# Side-chain chemistry at a helical site on a halobacterial phosphoribosyltransferase

A binder for this site had to accommodate carboxylates, which are costly to remove from water, beside a helical surface of small nonpolar and uncharged polar side chains. The target was a probable phosphoribosyltransferase from Halobacteria, and the binder a 72-residue miniprotein that presented a β-sheet to it. All structures and outcomes were computed, and none was tested experimentally.

Target sequence: MAKSNQFEDRVDAGEQLAAALHTYEIDADITLAIPRGGLPLGRVVADTVSTPLDIIVAKKIAAPRNTEYAIGAVASDGSVWRNDTAIQQTGASETYFEQEQAAIAKQANQKAIRYRENDDFPDLTNSHVIIVDDGAATGATIQACLDQVGKINTTSVTVAVPVAPSDTVKMLEQSADSVICLNTPQQFRGVGQFYQTFEQVSDAEAMSYL

Starting binder: MKRKIIFVFEPLTDEEAEEILKKFEDLIKKLGNSKELRFRIKLKGGRELVIALSSFRRPDGRTKLYLVARKI

In silico complex, binder last:
């Protein structure tokens, strides 16, 4: 058996993802990492599959009285993913959601501009795209990114994450052409649980990978 | 050992892991001349797997060898 279902750090996770991508013979023209935590993995994947590395940004929309509970996510272009069940369960009003969507789209856009020297999102037309993150709990940010990319006539979109719940993988498979996930644990308390070292990645460190 | 072999995706028994490693001793030597190899294997128990071997060199001079097994 594998010695543990844990990764040493994000670079180790990226190396395992890159090796796994090789078993699927995934075509790739560009690798998009979700900052900040996706960048160390994205650099490894992009170098291994010989693509450029760029970013794709989305931010969660929190429930009205619980900042730890996501009811949706917004990508930098304003694309939104709604978790209708979570919205209903938390009682978030449509007005609340619309206000948060607008505010958070602006935040995501500002982050994307800060990270890019020229602030143009890459042209993904007719491209094989890989989206990478350090893990997925609910998959909300990845799903918002998929909604943004879904507006574009890509050739394929692959999501690659080291760890996610199986239900999250199934949801993402509805939007992506492929989902590569190394570990789908039965008990999931958080992404960091599966890393020996999971320090916060600063903006400076994340941008250094680009 | 200088290399750490990491099995990912498919859980393997110790016997299956040894079978793979024995069959690939020569291929592991070949990997030292390239960064990756990919092949299909059929184990004695009838399981069929796609195997990828990838090598990554860390700044501290260590080489990490990843063996990834995926069910066909």
């Amino acid at each position: 058996m594998a010695k543990s279902n844990q990764f040493e750090d994000r670079v180790d996770a990226g190396e395992q993802l890159a090796a796994a991508l090789h078993t699927y013979e995934i075509d790739a023209d560009i690798t998009l990492a979700i900052p900040r935590g996706g960048l160390p993995l994205g650099r490894v994947v992009a170098d291994t599959v010989s693509t450029p590395l760029d970013i794709i940004v989305a931010k969660k929309i929190a429930a009205p009285r619980n900042t730890e509970y996501a009811i949706g996510a917004v990508a930098s272009d304003g694309s939104v993913w709604r978790n209708d069940t979570a919205i209903q369960q938390t009682g978030a009003s449509e007005t609340y959601f619309e206000q948060e969507q607008a505010a958070i789209a602006k935040q995501a856009n500002q982050k994307a501009i800060r990270y890019r020297e020229n602030d143009d999102f890459p042209d993904l037309t007719n491209s094989h795209v890989i989206i990478v993150d350090d893990g997925a709990a609910t998959g909300a940010t990845i799903q918002a990114c998929l909604d943004q990319v879904g507006k574009i006539n890509t050739t394929s979109v692959t999501v690659a994450v080291p760890v996610a719940p199986s239900d999250t993988v199934k949801m993402l498979e509805q939007s992506a052409d492929s989902v590569i996930c190394l570990n789908t644990p039965q008990q999931f308390r958080g992404v960091g649980q599966f890393y020996q070292t999971f320090e916060q990645v600063s903006d400076a460190e994340a941008m250094s990978y680009l | 050992m200088k290399r750490k072999i990491i099995f990912v995706f498919e859980p393997l028994t110790d016997e299956e892991a040894e079978e793979i490693l024995k069959k690939f001793e020569d291929l592991i030597k070949k990997l030292g001349n390239s960064k990756e190899l990919r092949f299909r294997i059929k184990l004695k128990g009838g399981r069929e797997l796609v195997i990828a071997l990838s090598s990554f060199r860390r700044p501290d001079g260590r080489t990490k060898l990843y063996l990834v097994a995926r069910k066909i």

Every substitution was in the binder, and each mutant was built on and compared with the current lead, initially the starting design.

## 1. E10->Q and K64->R

With E10->Q and K64->R, predicted binding was stronger, and both were carried forward. On strand 4, arginine kept the lysine's salt bridges to target E8 and D12; its broad guanidinium may have suited these clustered acids. Position 10, on strand 1, had no steady contact before or after, although removing its charge could have eased repulsion from the acidic target. Neither substitution could be credited alone.

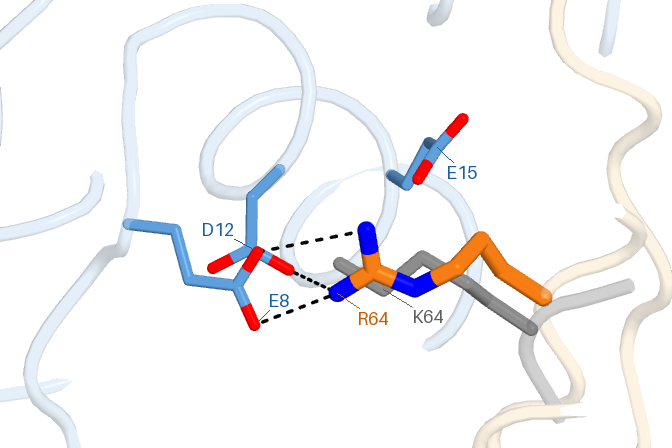
The binder's K64->R beside target E8, D12 and E15, with the old side chain gray, the new one orange and target residues blue. In every panel, a dashed line is a polar contact in that particular model; the text follows the consensus of the predictions, so the two can differ.

## 2. L21->V and R70->A

The mutant carrying L21->V and R70->A came out behind in the prediction. On strand 4, alanine still touched target T23 and Y24 but lost the arginine's hydrogen bonds to the T23 side chain and backbone. Valine, in the binder's first helix, gave up the leucine's contact with target M1. Either loss could have mattered.

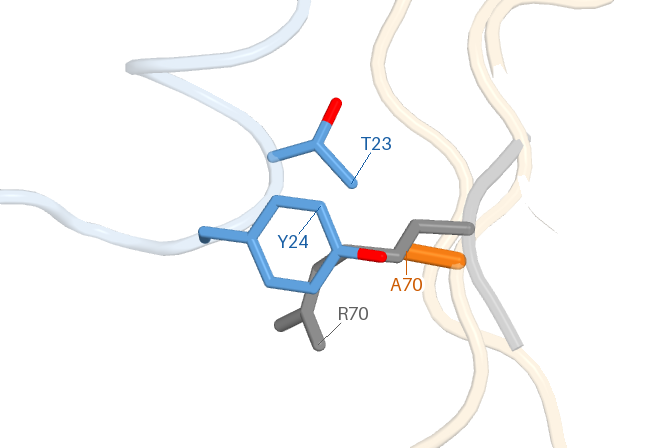
The binder's R70->A with target T23 and Y24.

## 3. F9->S and Y66->W

Combining F9->S with Y66->W made predicted binding far weaker, and the binder could not be placed reliably. Y66, on strand 4, had hydrogen-bonded to target D12 and E15 while lying against E15 and Q16. Tryptophan is bulkier and lacks that hydroxyl. F9 had no steady target contact in the current lead, but serine there may have destabilized strand 1.

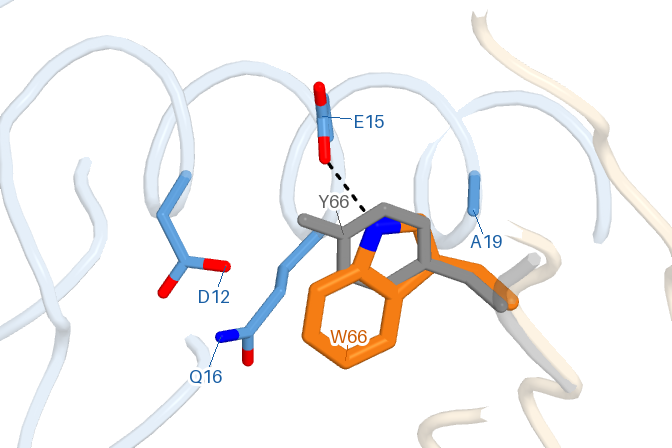
The binder's Y66->W with target D12, E15, Q16 and A19.

## 4. F7->Y and R70->S

F7->Y with R70->S fell far behind in the prediction. Serine stayed against target T23 and Y24 but, despite its hydroxyl, did not reproduce the arginine's hydrogen bonds, perhaps for lack of reach. On strand 1, tyrosine lost the phenylalanine's marginal contact with target A2.

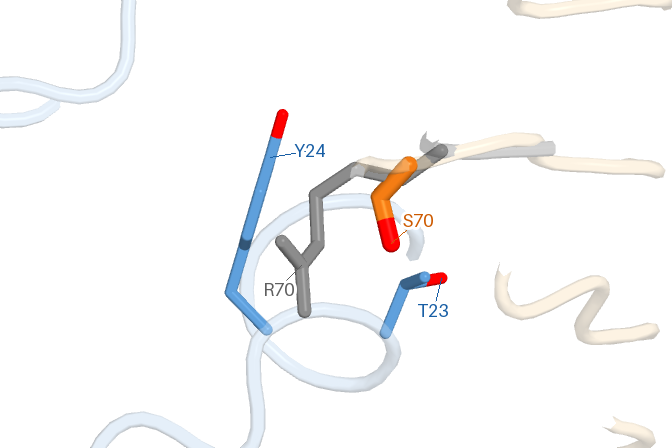
The binder's R70->S with target T23 and Y24.

## 5. V50->A and S54->M

Predicted binding strengthened with V50->A and S54->M, both on strand 3, and this mutant became the current lead. Serine had touched only target A19, whereas methionine also reached H22 and T48. Alanine preserved the valine's contact with target T23. The flexible, nonpolar methionine plausibly filled space between target helices, though it was not tested alone.

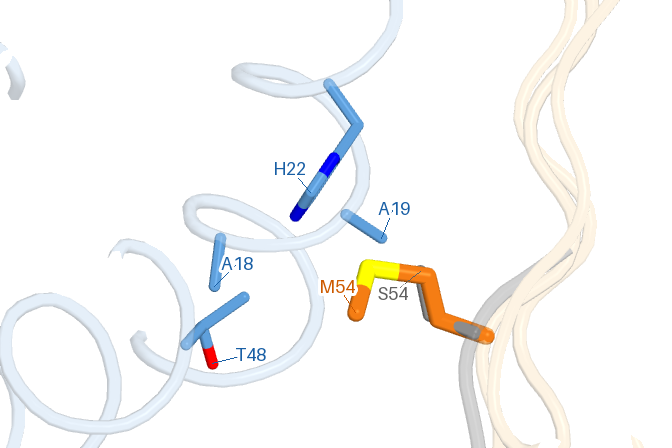
The binder's S54->M with target A18, A19, H22 and T48.

## 6. R58->Y and R70->I

The prediction put R58->Y with R70->I far behind the current lead. On strand 3, tyrosine replaced a salt bridge to target E15 with a hydrogen bond. Isoleucine added contact with target A20 but forfeited the hydrogen bonds to T23, and binder M54 and F56 lost touch with target T48 and V44, respectively. The new nonpolar contact apparently did not compensate.

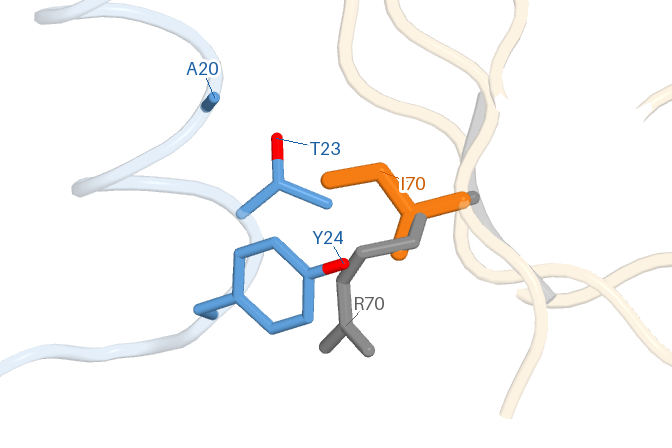
The binder's R70->I with target A20, T23 and Y24.

## 7. K4->I and R64->K

After K4->I and the reversion R64->K, predicted binding was weaker. Isoleucine on strand 1 could not maintain the salt bridge to target E8. Lysine at 64 retained those the arginine now made with target E8, D12 and E15, so the contacts pointed more toward the charge lost at position 4, without isolating it.

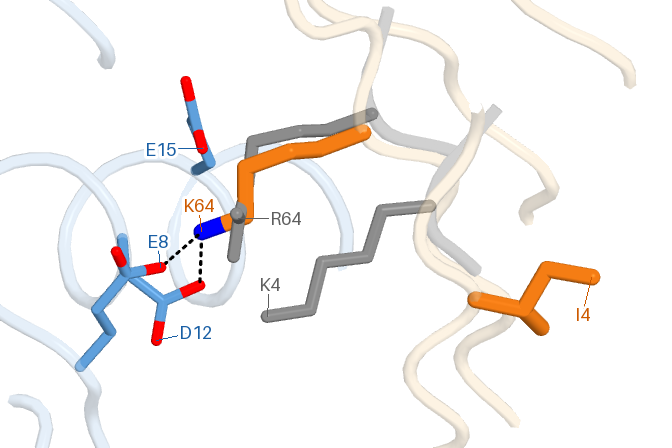
The binder's R64->K and K4->I with target E8, D12 and E15.

## 8. E36->S, F56->L and V68->I

Together, E36->S, F56->L and V68->I came out far behind in the prediction, with no dependable model of the complex. E36, on strand 2, had hydrogen-bonded to target H22, and F56, on strand 3, had rested against target E15 and V44. V68, on strand 4, had covered target A19, A20 and T23. Shortening the first two side chains may have cost contacts, while enlarging the third may have crowded the helix.

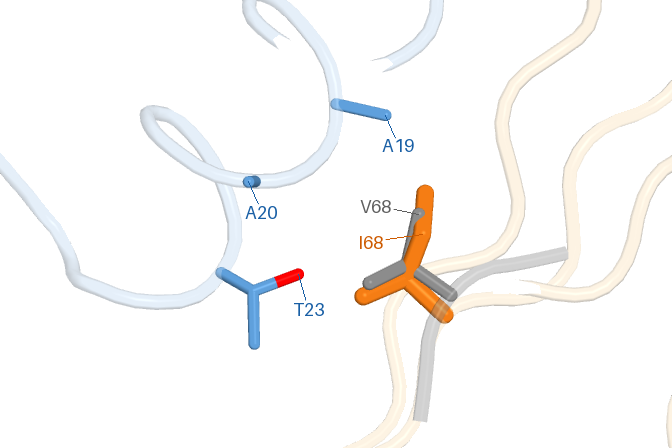
The binder's V68->I with target A19, A20 and T23.

## 9. F56->Y and R70->L

For F56->Y with R70->L, predicted binding was much weaker and the binder's position uncertain. Tyrosine added a hydroxyl to a ring that had lain against target E15 and V44, possibly an awkward group to bury. Leucine could not supply the arginine's hydrogen bonds to target T23.

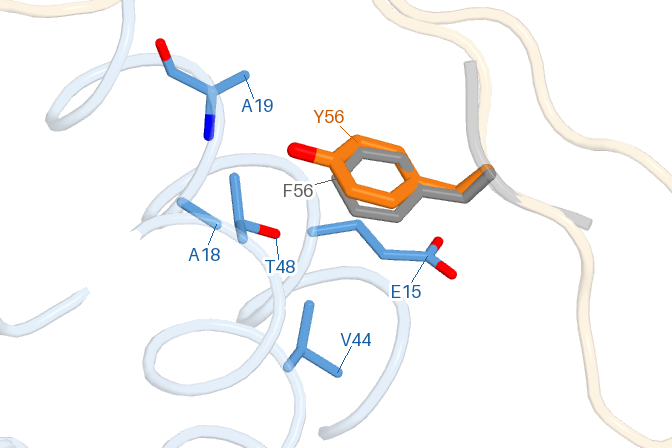
The binder's F56->Y with target E15, A18, A19, V44 and T48.

## 10. S34->K, A50->V and R70->A

S34->K, A50->V and R70->A left the mutant far behind in the prediction. Loop position 34 made no steady contact with either side chain, and valine at 50 touched target T23 as alanine had. At 70, alanine retained only target Y24, losing T23 altogether. Binder R38 gained a hydrogen bond to the T23 backbone and a salt bridge to target E25, evidently without making up the deficit.

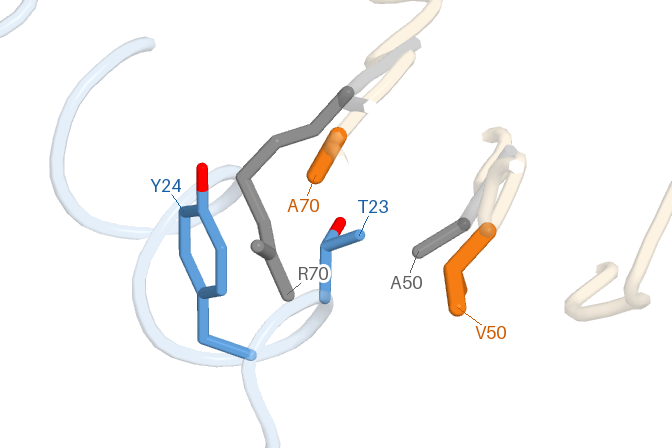
The binder's R70->A and A50->V with target T23 and Y24.

## 11. M54->F and R58->A

Predicted binding was far weaker with M54->F and R58->A, which yielded no trustworthy binding arrangement. A rigid ring may have fitted poorly where methionine had settled among target A19, H22 and T48. Alanine also removed the charge that had paired with target E15, so the causes could not be separated.

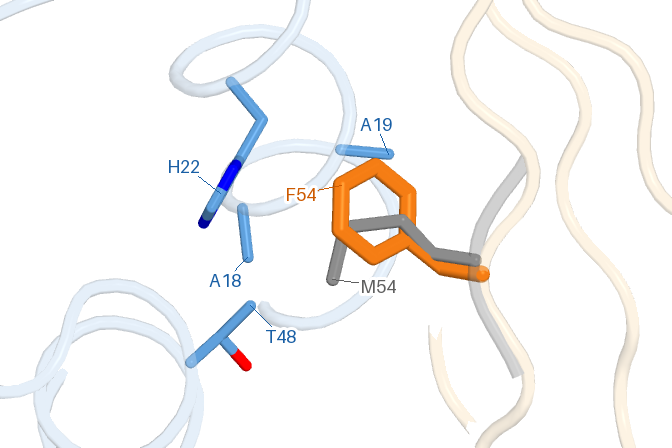
The binder's M54->F with target A18, A19, H22 and T48.

## 12. Y66->R and R70->Y

Y66->R paired with R70->Y trailed by a wide margin in the prediction, and docking was unresolved. Arginine might seem suited to target D12 and E15, but it replaced a tyrosine that had offered both hydrogen bonds and a ring against E15 and Q16. Tyrosine at 70 meanwhile put a stiff ring where flexible arginine had bonded to target T23.

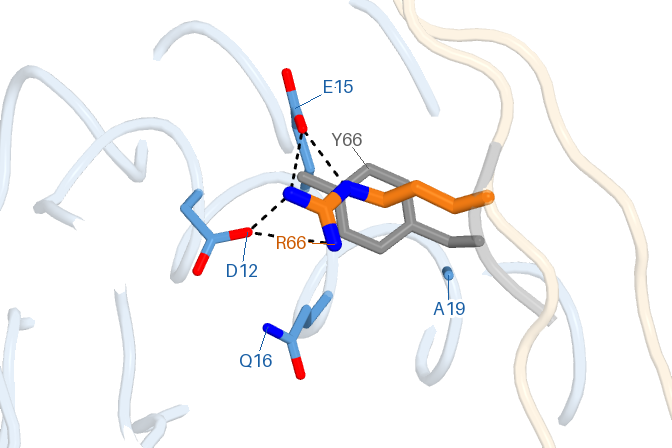
The binder's Y66->R with target D12, E15, Q16 and A19.

## 13. E36->F, R58->L and R70->F

With E36->F, R58->L and R70->F, predicted binding was much weaker, and no convincing complex emerged. The original side chains had made polar interactions with target H22, E15 and T23, respectively. Their hydrophobic replacements could not form these, and may have left the partners unsatisfied.

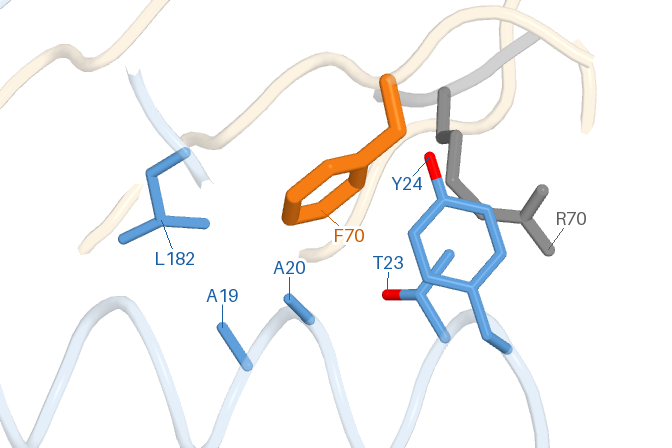
The binder's R70->F with target A19, A20, T23, Y24 and L182.

## 14. V8->I, L37->V and A52->G

The combination of V8->I, L37->V and A52->G came out ahead in the prediction and became the current lead. Isoleucine on strand 1 kept the contact with target Q16, and valine on strand 2 newly grazed H22. On strand 3, alanine had brushed target A19, H22 and T23, while glycine brushed only T23.

Binder M54 gained contact with target A18, and binder R38 with T23 and E25, but E36 and R70 lost hydrogen bonds to target H22 and T23, respectively. Removing the methyl at 52 may have let the sheet settle differently, though the contacts did not clearly explain the gain.

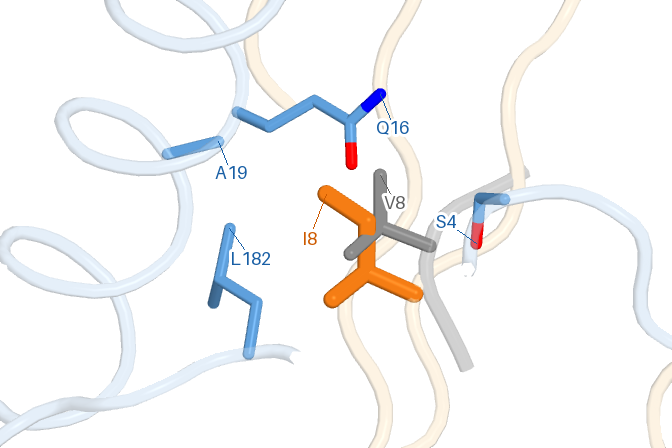
The binder's V8->I with target S4, Q16, A19 and L182.

## 15. F9->L and R70->V

F9->L with R70->V gave far weaker predicted binding. Neither side chain at 9 held a steady contact, and valine touched target T23 and Y24 just as arginine now did. Binder Q10 lost its backbone hydrogen bond and packing with target L182, and binder M54 lost target A18. These changes suggested a shifted sheet, but the substituted positions' own contacts offered no explanation.

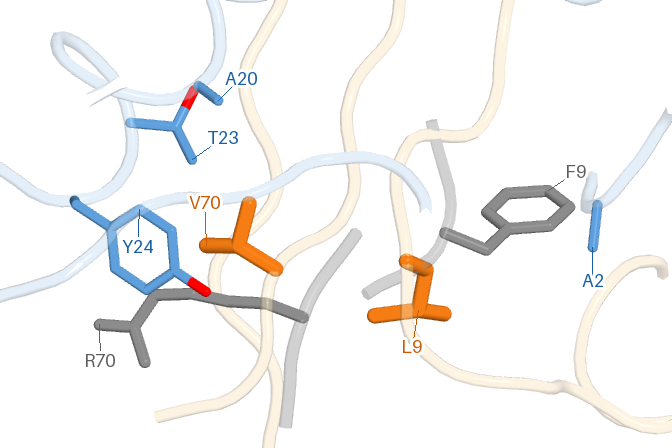
The binder's R70->V and F9->L with target A2, A20, T23 and Y24.

## What the site favored

Mutant 14 was the best design overall, far ahead of the start in the prediction and with a confidently modelled interface. It carried V8->I, E10->Q, L37->V, V50->A, A52->G, S54->M and K64->R.

Final binder: MKRKIIFIFQPLTDEEAEEILKKFEDLIKKLGNSKEVRFRIKLKGGRELAIGLMSFRRPDGRTRLYLVARKI

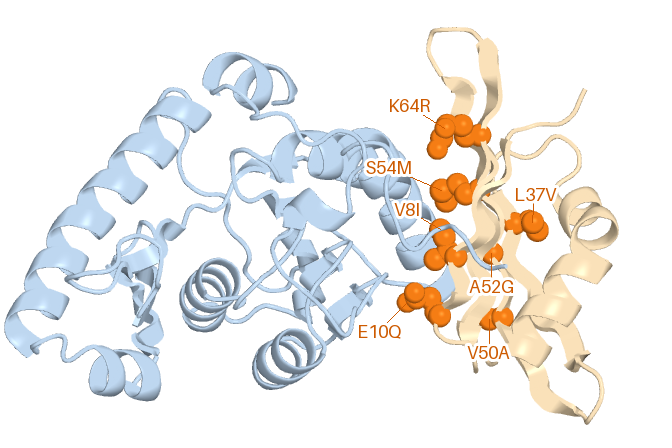
The final complex, with the target pale blue, the binder pale orange and side chains that differ from the start as orange spheres.

The predictions favored positive binder residues at 4, 58 and 64, facing target E8, D12 and E15, with binder Y66 providing a ring and hydrogen bonds alongside. Against the target helices they favored flexible M54, aromatic F56, compact V68 and small residues at 50 and 52. Binder R38 hydrogen-bonded to target H22, and binder Q10 to the backbone of target L182.

Arginine appeared preferable at binder position 70: every mutant replacing it fell behind, even once its hydrogen bonds had lapsed. The predictions also argued against removing the charges facing the acidic patch, enlarging side chains at 56, 66 or 68, placing a ring at 54, or replacing F9. Because substitutions always came in groups, these preferences remained inferences for any single position.